# Fitting an antibody to a mixed polar and nonpolar surface

A surface that mixes charged, amide and hydrophobic side chains poses a double problem. A binder must cover the nonpolar patches closely, yet supply a partner for each polar group it cuts off from water. The site considered here, on 3-hydroxyacyl-CoA dehydrogenase from Flaviflexus, was such a surface, built mostly of helices and loops, and the binder was an antibody Fv. All structures and binding outcomes below were computed, with no experimental measurements behind them.

Target sequence: MNNKGEDIEPKDKFPVPPTPKERVSGPLPDPQKIAENIALGAFEVLSGYRSVQQLQRWLEPQLYVELAQRAGVRSRVRAKKSLPARVINSITCEPAEGVCEASVVVWNIDRPRGCAVRLAEHRGRWRAQALDVI

Starting Fv: VH: QVQLVQSGAEVKKPGASVKVSCKASGYTFTEYLMHWVRQAPGQGLEWIGYIGTLLKPPYYNQKFKNRVTMTRDTSTSTAYMELSRLRSEDTAVYYCARESPQDDIFVFYFDIWGQGTTLTVSS VL: DIQMTQSPSSLSASVGDRVTITCKASQSLDRYGYNLLNWYQQKPGKAPKLLIYAASSLMSGVPSRFSGSGSGTDFTLTISPVQAEDFATYYCQQEALPPYTFGAGTKLELK

Structure prediction before any mutation:
């Protein structure tokens, strides 16, 4: 497996996808925007109209596998059309350089939903290490 | 080097089925989604659906949901689309198309297309 | 479903002209800070080729005479100056919500 370094973390293990293509990096983008977009994408995946594979490059391999498993269980009912989720607000902190913790509140259909996101820098890009969707 | 090569032209009668193949080369098949798009003679492009090359469940345009089946074989880097209960209106060129790498979560496009497979459905 | 309306359905132009093709979506394509609209070129007997993504981003290797603009529901592809090799049909495509619908196309004919 080609992305082994992050797989020793405490999360439950599933098969890990191959490492994404390397990217030329510059200054890291705003972690708040990245956390918001990952939260939105996760809700769309769990709602059945976005492939989890579209998030692959933004998630640490273990987290990707966990979300993929949960999405596979939920994907049976994809015919329903729904309005895209949108961010109501988010709060971030940066406990260390290259680490961001975010709390994102998303309006989804008719109710607010919470999502906790932990981002870490990896090869000049933000990736989610943890994602807790309520 | 990167290319998608599709199976050859098909002629079918109404009520039959067709299965089109799309063989990928020059890249890692399991890293990209595969989409299918068709184009009736003299008409525009119509999106049929996609299949995840790592996760199995496809996503179909509702117009085709009861008649289309998308599969893939990772050992041969090949995607398949089967369309059943064919009608004359299914006469079209069928394309496979690779979804772009995700440099941004919500921005994608079809960066590599197959050459197309012509399907003719006639009595 | 999001309907995509292109206009004109066809037009003729001379080499050197400025050409504008429009695309209107039945609902906003603004999602998550992006305008999720792509432009493709298709020549007879060939598969489509991407020109513009995210409304205004030029694909690598595409000549700078192609440009895209617009937001929300209204989008424009501009070709200036038109060259002989630009004879083709042009399609807009939304990627905001599946099914990922295309416009009906605009055929550009050179005189």
């Amino acid at each position: 497996m080609n992305n082994k370094g992050e797989d020793i973390e405490p999360k439950d293990k599933f098969p890990v996808p191959p490492t994404p293509k390397e990217r030329v990096s510059g200054p890291l983008p705003d972690p708040q925007k990245i956390a918001e977009n990952i939260a939105l994408g996760a809700f769309e995946v769990l709602s059945g109209y976005r492939s989890v594979q579209q998030l692959q490059r933004w998630l640490e391999p273990q987290l990707y596998v966990e979300l993929a498993q949960r999405a596979g269980v939920r994907s049976r009912v994809r015919a329903k059309k729904s309005l895209p989720a949108r961010v109501i607000n988010s709060i971030t902190c940066e406990p260390a350089e290259g680490v961001c913790e975010a709390s994102v509140v998303v309006w989804n259909i008719d109710r607010p939903r919470g999502c906790a996101v932990r981002l870490a820098e990896h090869r000049g890009r933000w990736r989610a290490q943890a994602l807790d969707v309520i | 080097q990167v290319q998608l090569v599709q199976s050859g032209a098909e002629v079918k009668k109404p009520g039959a089925s067709v299965k089109v193949s799309c063989k990928a080369s020059g890249y890692t098949f399991t890293e990209y989604l595969m989409h299918w798009v068709r184009q009736a003679p003299g008409q525009g492009l119509e999106w049929i659906g996609y299949i995840g090359t790592l996760l199995k469940p496809p996503y179909y345009n509702q117009k085709f949901k009861n008649r289309v089946t998308m599969t893939r074989d990772t050992s041969t880097s090949t995607a398949y689309m089967e369309l059943s209960r064919l009608r004359s209106e299914d006469t079209a060129v069928y394309y496979c198309a690779r979804e772009s790498p995700q440099d941004d979560i919500f921005v994608f496009y079809f960066d590599i297309w197959g050459q197309g497979t012509t399907l003719t459905v006639s009595s | 479903d999001i309907q995509m309306t292109q206009s004109p359905s066809s037009l003729s132009a001379s080499v050197g002209d400025r050409v504008t093709i429009t695309c209107k979506a039945s609902q906003s394509l603004d999602r998550y800070g992006y305008n999720l609209l792509n432009w493709y070129q298709q020549k007879p007997g060939k598969a489509p080729k991407l020109l513009i993504y995210a409304a205004s981003s030029l694909m690598s290797g595409v000549p700078s005479r192609f440009s895209g603009s617009g937001s929300g529901t209204d989008f424009t592809l501009t070709i200036s100056p038109v060259q002989a090799e630009d004879f083709a049909t042009y399609y807009c495509q939304q990627e905001a919500l599946p099914p990922y619908t295309f416009g009906a196309g605009t055929k550009l004919e050179l005189k």

Binder residues carry the prefix H: for the heavy chain or L: for the light chain, and unprefixed residues belong to the target. Numbering is sequential along each chain and follows no antibody scheme. Each candidate was made from the running best, initially the starting Fv, and compared with it.

At the start, H:Leu33 lay against Ser51, Gln53 and Gln54, while H:Ile105 and H:Phe106 of CDR-H3 met the helix bearing Asn37. The light chain reached Glu44, Tyr49 and Pro84.

## The heavy-chain loops against the target helices

The first candidate, H:Y50T + H:D103Y + H:F106L, was predicted to reduce affinity greatly compared with the running best. H:Tyr50 had rested on Ser51 and hydrogen-bonded to its backbone, H:Phe106 had covered Asn37, Leu40, Gly41 and Arg50, and H:Asp103 had only grazed Arg23, Arg57 and Trp58. No reliable pose emerged, so the new contacts were unknown. Removing two contacting rings may have been costly, as may removing an acid near two arginines.

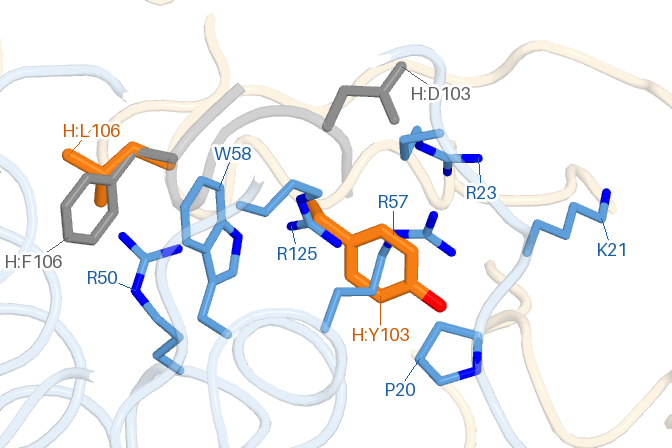
H:F106L and H:D103Y are laid onto the earlier pose near Arg23, Arg50, Arg57 and Trp58, with old side chains gray, new ones orange and target residues blue. Throughout, dashed lines are the polar contacts of just the one model drawn; a bond that most other predictions lack is treated as absent in the text.

Due to H:L54P, the modelled interaction was severely undermined. This CDR-H2 leucine had leaned on Tyr64, and the variant could not be placed with confidence. Proline has less reach, lacks a backbone NH and restricts the backbone, so either lost packing or an altered loop could have been responsible in this setting.

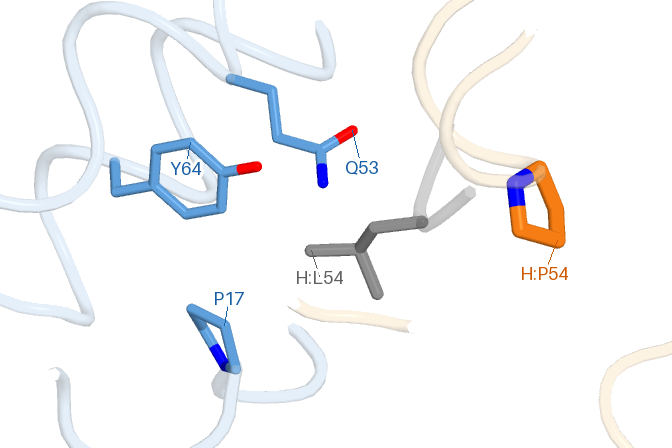
H:L54P is superimposed on the earlier pose beside Pro17, Gln53 and Tyr64.

Per the model, H:L55S impaired recognition of the target sharply. The leucine had only brushed Val52, Gln53 and Ala68, yet the serine variant had no dependable pose. Such light contacts did not explain so large a loss, although a small hydroxyl side chain may have been a poor substitute for nonpolar bulk here.

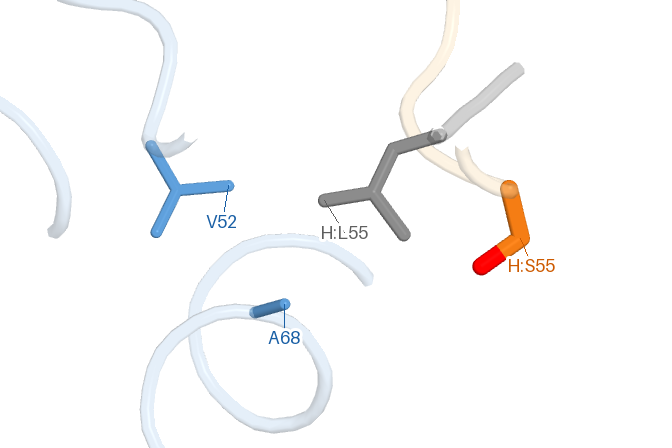
H:L55S is overlaid on the earlier pose next to Val52 and Ala68.

In the presence of H:E31Y + H:Y32H + H:I105W, predicted binding appeared greatly diminished. In CDR-H1, H:Glu31 had skimmed Pro18 and Gln53, and H:Tyr32 had hydrogen-bonded to Lys21. H:Ile105 had nestled against Asn37, Ile38 and Trp58, where an indole may have been too large. Without a trustworthy structure, that possibility could not be separated from the CDR-H1 changes.

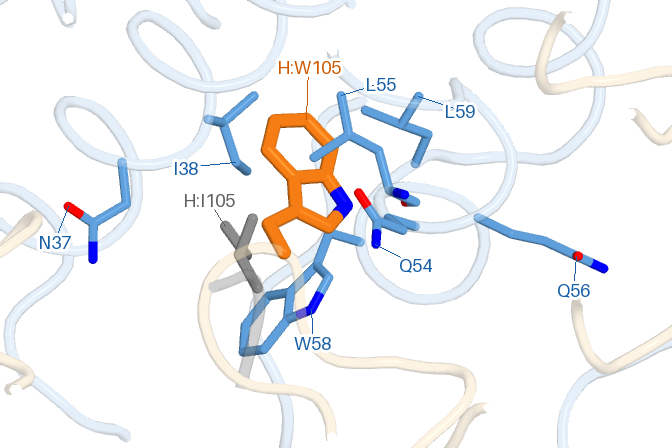
H:I105W is placed on the earlier pose among Asn37, Ile38, Leu55 and Trp58.

The H:E99S + H:I105S + H:F106Y variant was expected to bind far worse. All three edits altered CDR-H3 contacts: the hydrogen bond from H:Glu99 to Gln54, and the packing of H:Ile105 and H:Phe106 around Asn37. The variant's placement was unresolved. Plausibly the serines were too short to replace what was removed, though the added tyrosine hydroxyl could also have mattered.

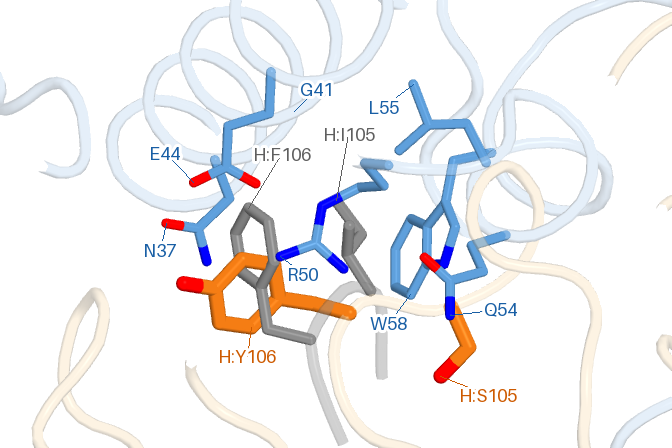
H:F106Y and H:I105S are laid onto the earlier pose near Asn37, Gly41, Arg50 and Trp58.

## The region around Gln53 and Gln54

Compared with the running best, H:K56S + H:P57A + H:E99D was predicted to enhance affinity greatly. H:Lys56 had made no steady contact, whereas serine there hydrogen-bonded to Ser51. Neither H:Pro57 nor its alanine replacement held a lasting contact, and H:Asp99 kept the bond to Gln54 with less packing than glutamate. The gain might have come from the new bond, a less constrained loop or a shorter acid with less motion to lose. All three edits were carried forward.

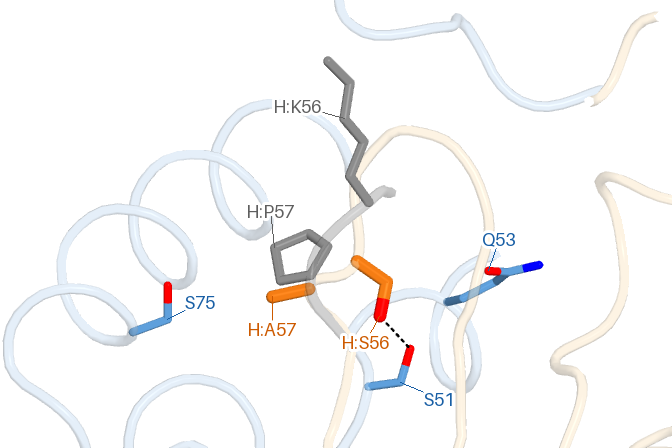
H:K56S and H:P57A appear near Ser51 and Gln53, with the old binder laid onto the new pose.

Due to H:E31D + H:F106W + H:F108N, the computed interaction was undermined. H:Asp31 remained as peripheral as the glutamate. H:Trp106 added a hydrogen bond to Asn37 but gave up the packing on Gly41. H:Asn108 bonded to Gln54, which the phenylalanine had hardly touched, while the pose shifted and H:Asp99 lost its own bond to that residue. One polar partner thus seemed merely to have replaced another.

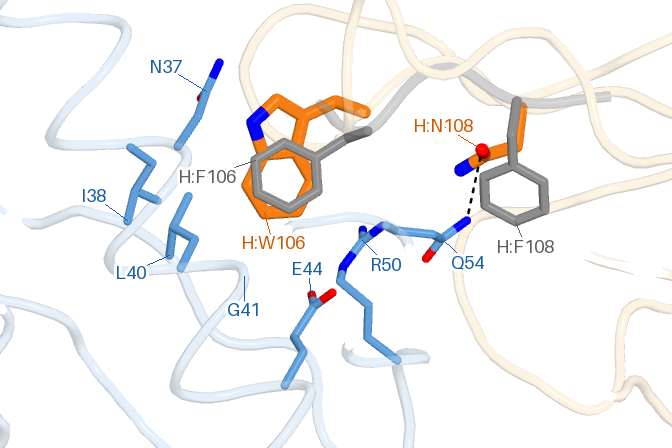
H:F106W and H:F108N are shown with Asn37, Leu40, Gly41, Arg50 and Gln54.

Per the model, H:T53D enhanced recognition of the target. Aspartate retained threonine's backbone hydrogen bond to Gln53, packed against Pro15 and Gln53, and added a hydrogen bond to Tyr64. A carboxylate is a good acceptor for a phenolic hydroxyl, which probably helped. The pose also moved, bringing H:Glu31 to the Thr19 backbone and H:Leu54 onto Asp12 and Lys13. This candidate became the running best.

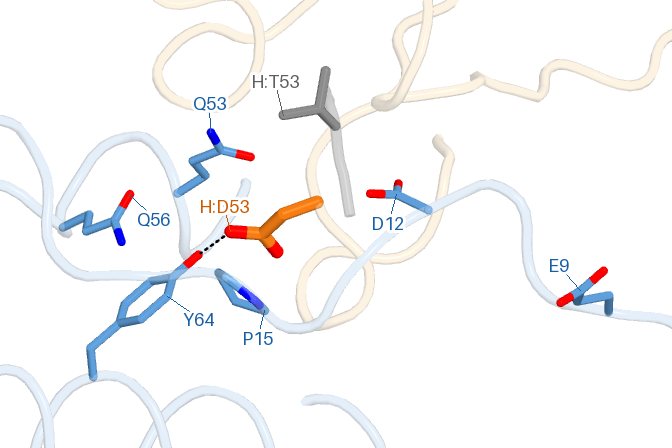
H:T53D is shown with Pro15, Gln53 and Tyr64.

## CDR-L3 at Tyr49 and the heavy-chain loops

With H:E31H + H:I105F + L:L97E present, modelled binding appeared severely diminished. By now H:Glu31 lay on Pro18, hydrogen-bonded to Thr19 and formed a salt bridge with Arg57, a charge pairing that histidine cannot supply. H:Ile105 had fitted against Asn37, Ile38, Leu55 and Trp58, and L:Leu97 against Tyr49. No convincing pose was found, leaving the lost charge, the larger ring and the acid at a nonpolar contact all as possible causes.

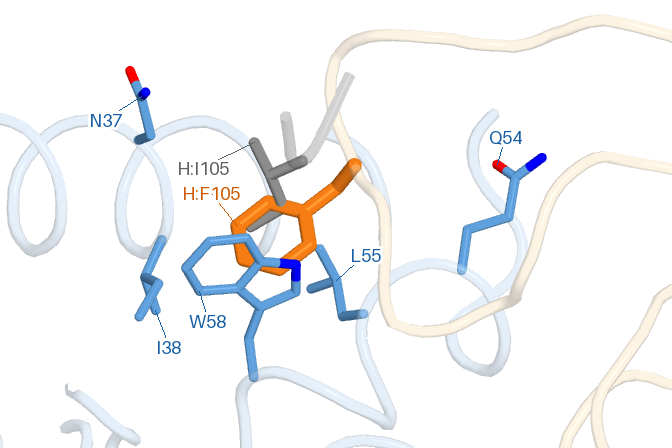
H:I105F is superimposed on the earlier pose among Asn37, Ile38, Leu55 and Trp58.

The H:L54P + H:S56A + L:P98L variant was predicted to bind better. L:Pro98 had simply rested on Tyr49, whereas leucine packed against both Tyr49 and Arg50 and made a backbone-to-backbone hydrogen bond with Tyr49. Restoring a backbone NH may have enabled this pairing. Meanwhile H:Pro54 gave up the contacts with Asp12 and Lys13, and H:Ala56 lost the bond to Ser51. In the shifted pose, H:Tyr50 also lost its Ser51 bond, while the H:Asp103 backbone gained one to Arg125.

All three edits entered the running best, including the proline that had been so damaging alone. Its effect evidently depended on the surrounding sequence, perhaps because H:Asp53 now engaged Tyr64.

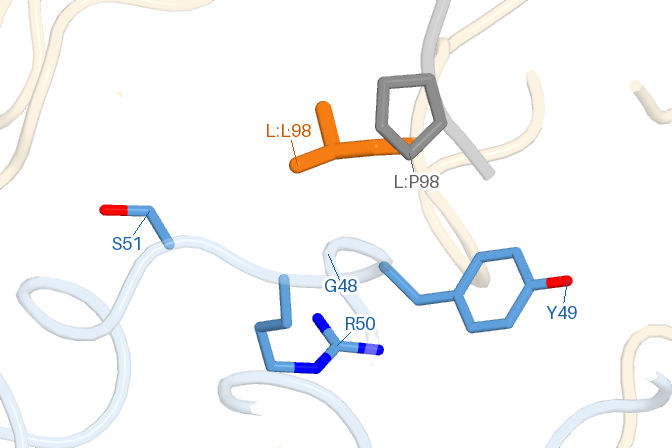
L:P98L is shown beside Gly48, Tyr49, Arg50 and Ser51.

## The two flanks, at Glu44 and Tyr64

Compared with this running best, L:R31S was predicted to reduce affinity. The CDR-L1 arginine had formed a salt bridge with Glu44 and a hydrogen bond to the Ala85 backbone, whereas serine just grazed Pro84. Those interactions apparently outweighed the arginine's nearness to the like-charged Arg50. The pose shifted too, and H:Glu31 lost its packing on Pro18 and its bonds to Thr19.

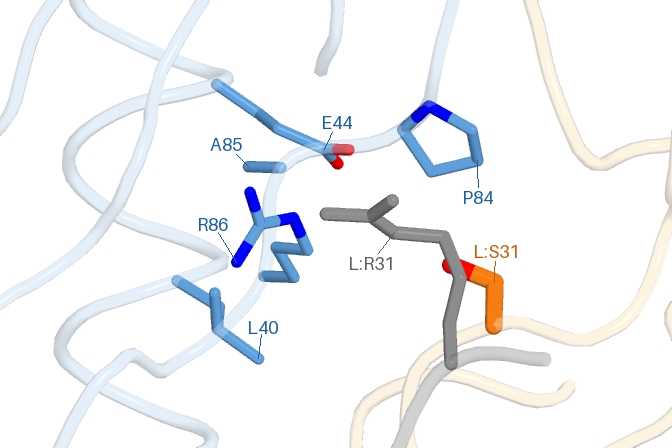
L:R31S is shown with Glu44, Pro84 and Ala85.

Due to H:L55V + H:D99E + H:F108N, the predicted interaction was badly undermined. H:Leu55 had by this stage settled against Pro15, Tyr64, Val65 and Ala68, and the shorter valine missed Val65. H:Glu99 still bonded to Gln54, and H:Asn108 still lay against it but lacked the phenylalanine's contact with Arg50. As the pose moved, H:Asp103 lost its links to Arg57 and Arg125. Reduced nonpolar bulk was a plausible cause, though no edit was isolated.

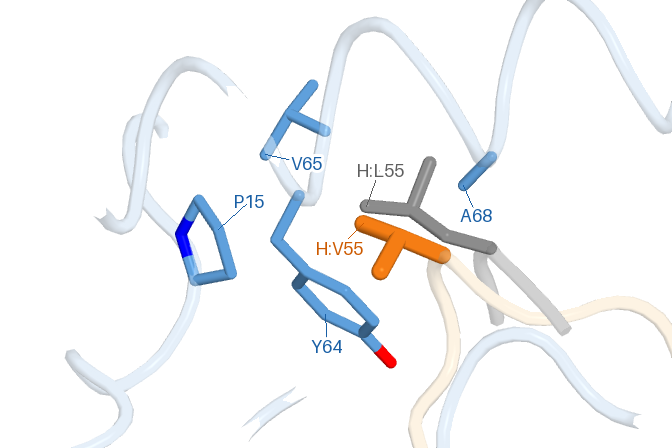
H:L55V is shown against Pro15, Tyr64, Val65 and Ala68.

Per the model, H:Q102E + H:F106L + L:Y32Q impaired recognition. H:Glu102 was as marginal as the glutamine, and H:Leu106 kept the ring's current partners, Asn37, Leu55 and Trp58. The larger change was at L:Tyr32, which had lain across Asn37, Leu40, Gly41, Glu44 and Arg50, hydrogen-bonding to the last three. Glutamine instead bonded to Glu36 and touched Leu40 and Val87 in a shifted pose. The contacts suggested, without proving, that the tyrosine was the main loss.

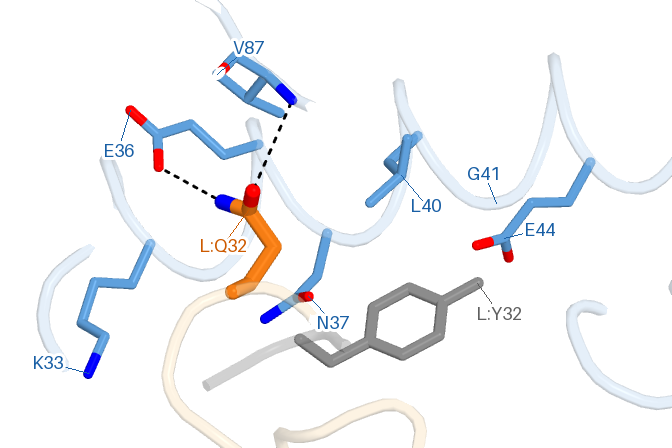
L:Y32Q is shown with Glu36, Leu40, Gly41, Glu44 and Val87.

In the presence of H:Q102T + H:F106Y + L:Y100M, computed binding appeared much diminished. H:Thr102 made a backbone hydrogen bond to Arg57, which glutamine had only brushed, and H:Tyr106 left Leu55 and Trp58 to bond with the backbones of Asn37 and Gly41. Methionine, however, made no steady contact where L:Tyr100 had bonded to Gln54, and the altered pose broke the bonds from H:Glu31 to Thr19. The new hydrogen bonds apparently did not repay these losses.

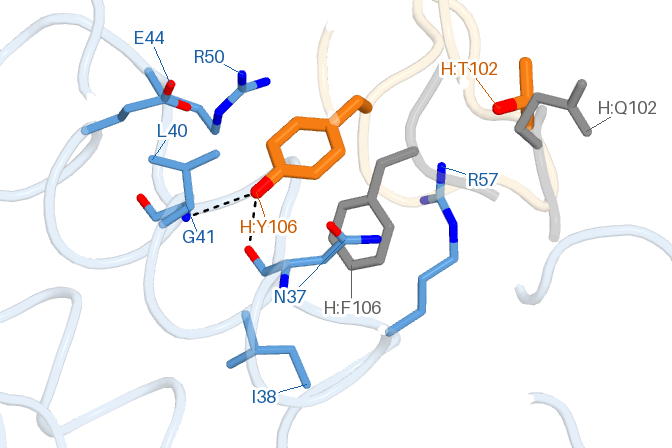
H:F106Y and H:Q102T are shown with Asn37, Gly41, Arg50 and Arg57.

## The light-chain loops around Arg50

The L:R31Q variant was expected to bind worse. Glutamine settled on Pro84, reproducing neither the Glu44 salt bridge nor the Ala85 bond, and the pose again shifted at the expense of the Thr19 bonds. Since both a short and a longer neutral polar residue fell behind, arginine's charge and reach were probably what suited this position.

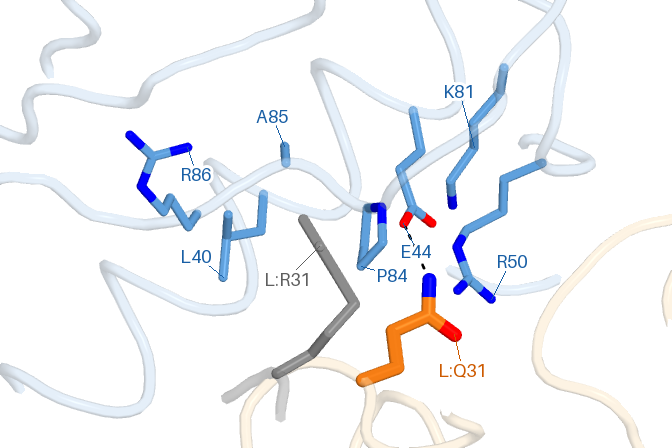
L:R31Q is shown with Glu44, Arg50, Pro84 and Ala85.

Compared with the running best, L:L98K was predicted to reduce affinity steeply. Lysine still packed against Tyr49 and hydrogen-bonded with it, but lost leucine's contact with Arg50. The binder moved, drawing H:Glu31 off Pro18 and breaking its Thr19 bonds. A positive charge beside Arg50 was a likely liability where a neutral aliphatic group had fitted.

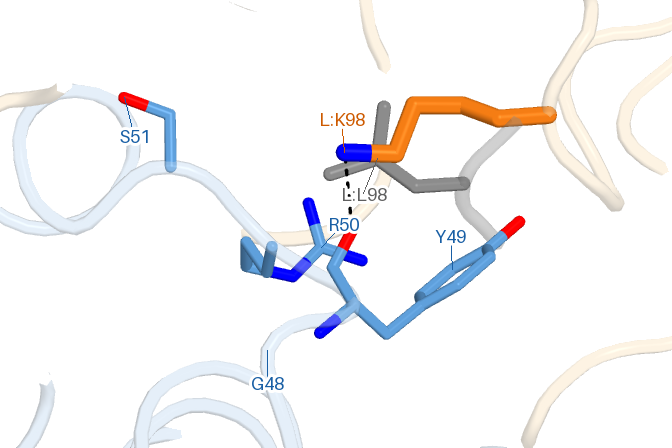
L:L98K is shown beside Tyr49, Arg50 and Ser51.

Due to H:D53L + L:Y32S + L:L98F, the modelled interaction was severely undermined. H:Leu53 kept the backbone bond to Gln53 but could not hydrogen-bond to Tyr64. L:Ser32 traded the tyrosine's broad contacts for bonds to Lys33 and Asn37. L:Phe98 covered Tyr49, Arg50 and Ser51 but lacked the backbone pairing with Tyr49. The pose shifted and each position surrendered a specific polar contact, so the damage may have been shared.

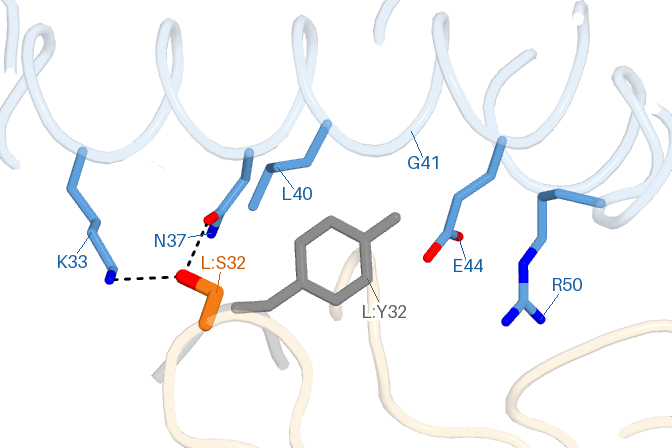
L:Y32S is shown with Lys33, Asn37, Glu44 and Arg50.

## The whole interface

The overall best design carried H:T53D + H:L54P + H:K56A + H:P57A + H:E99D + L:P98L relative to the start. It was predicted to bind far better than the starting Fv, with a confidently modelled interface.

Final Fv: VH: QVQLVQSGAEVKKPGASVKVSCKASGYTFTEYLMHWVRQAPGQGLEWIGYIGDPLAAPYYNQKFKNRVTMTRDTSTSTAYMELSRLRSEDTAVYYCARDSPQDDIFVFYFDIWGQGTTLTVSS VL: DIQMTQSPSSLSASVGDRVTITCKASQSLDRYGYNLLNWYQQKPGKAPKLLIYAASSLMSGVPSRFSGSGSGTDFTLTISPVQAEDFATYYCQQEALLPYTFGAGTKLELK

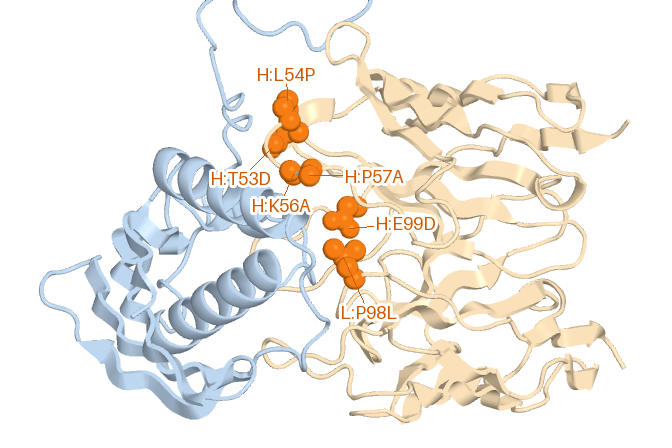
The final complex is shown with the target pale blue, the binder pale orange and the side chains that differ from the start as orange spheres.

The clearest preferences came from single edits. In CDR-H2, the predictions favored a short hydrogen-bond acceptor, H:Asp53, facing Tyr64, and a full-sized aliphatic side chain, H:Leu55, against Pro15, Tyr64, Val65 and Ala68. In the light chain they favored a long cation, L:Arg31, beside Glu44, and a neutral aliphatic residue, L:Leu98, that could pair with the Tyr49 backbone while covering Arg50.

Combined edits and the final contacts gave softer support to aromatic rings at L:Tyr32, H:Phe106 and H:Phe108, and to H:Asp99 and L:Tyr100 as polar partners for Gln54. They likewise supported two acids, H:Glu31 near Thr19 and H:Asp103 near Lys21 and Arg57.

The predictions disfavored shrinking the nonpolar contacts, neutralizing L:Arg31 and putting a positive charge in place of L:Leu98. The proline at H:54 was tolerated only alongside other changes. A new hydrogen bond was no guarantee of better predicted binding, particularly when it came at the cost of established packing or another polar partnership.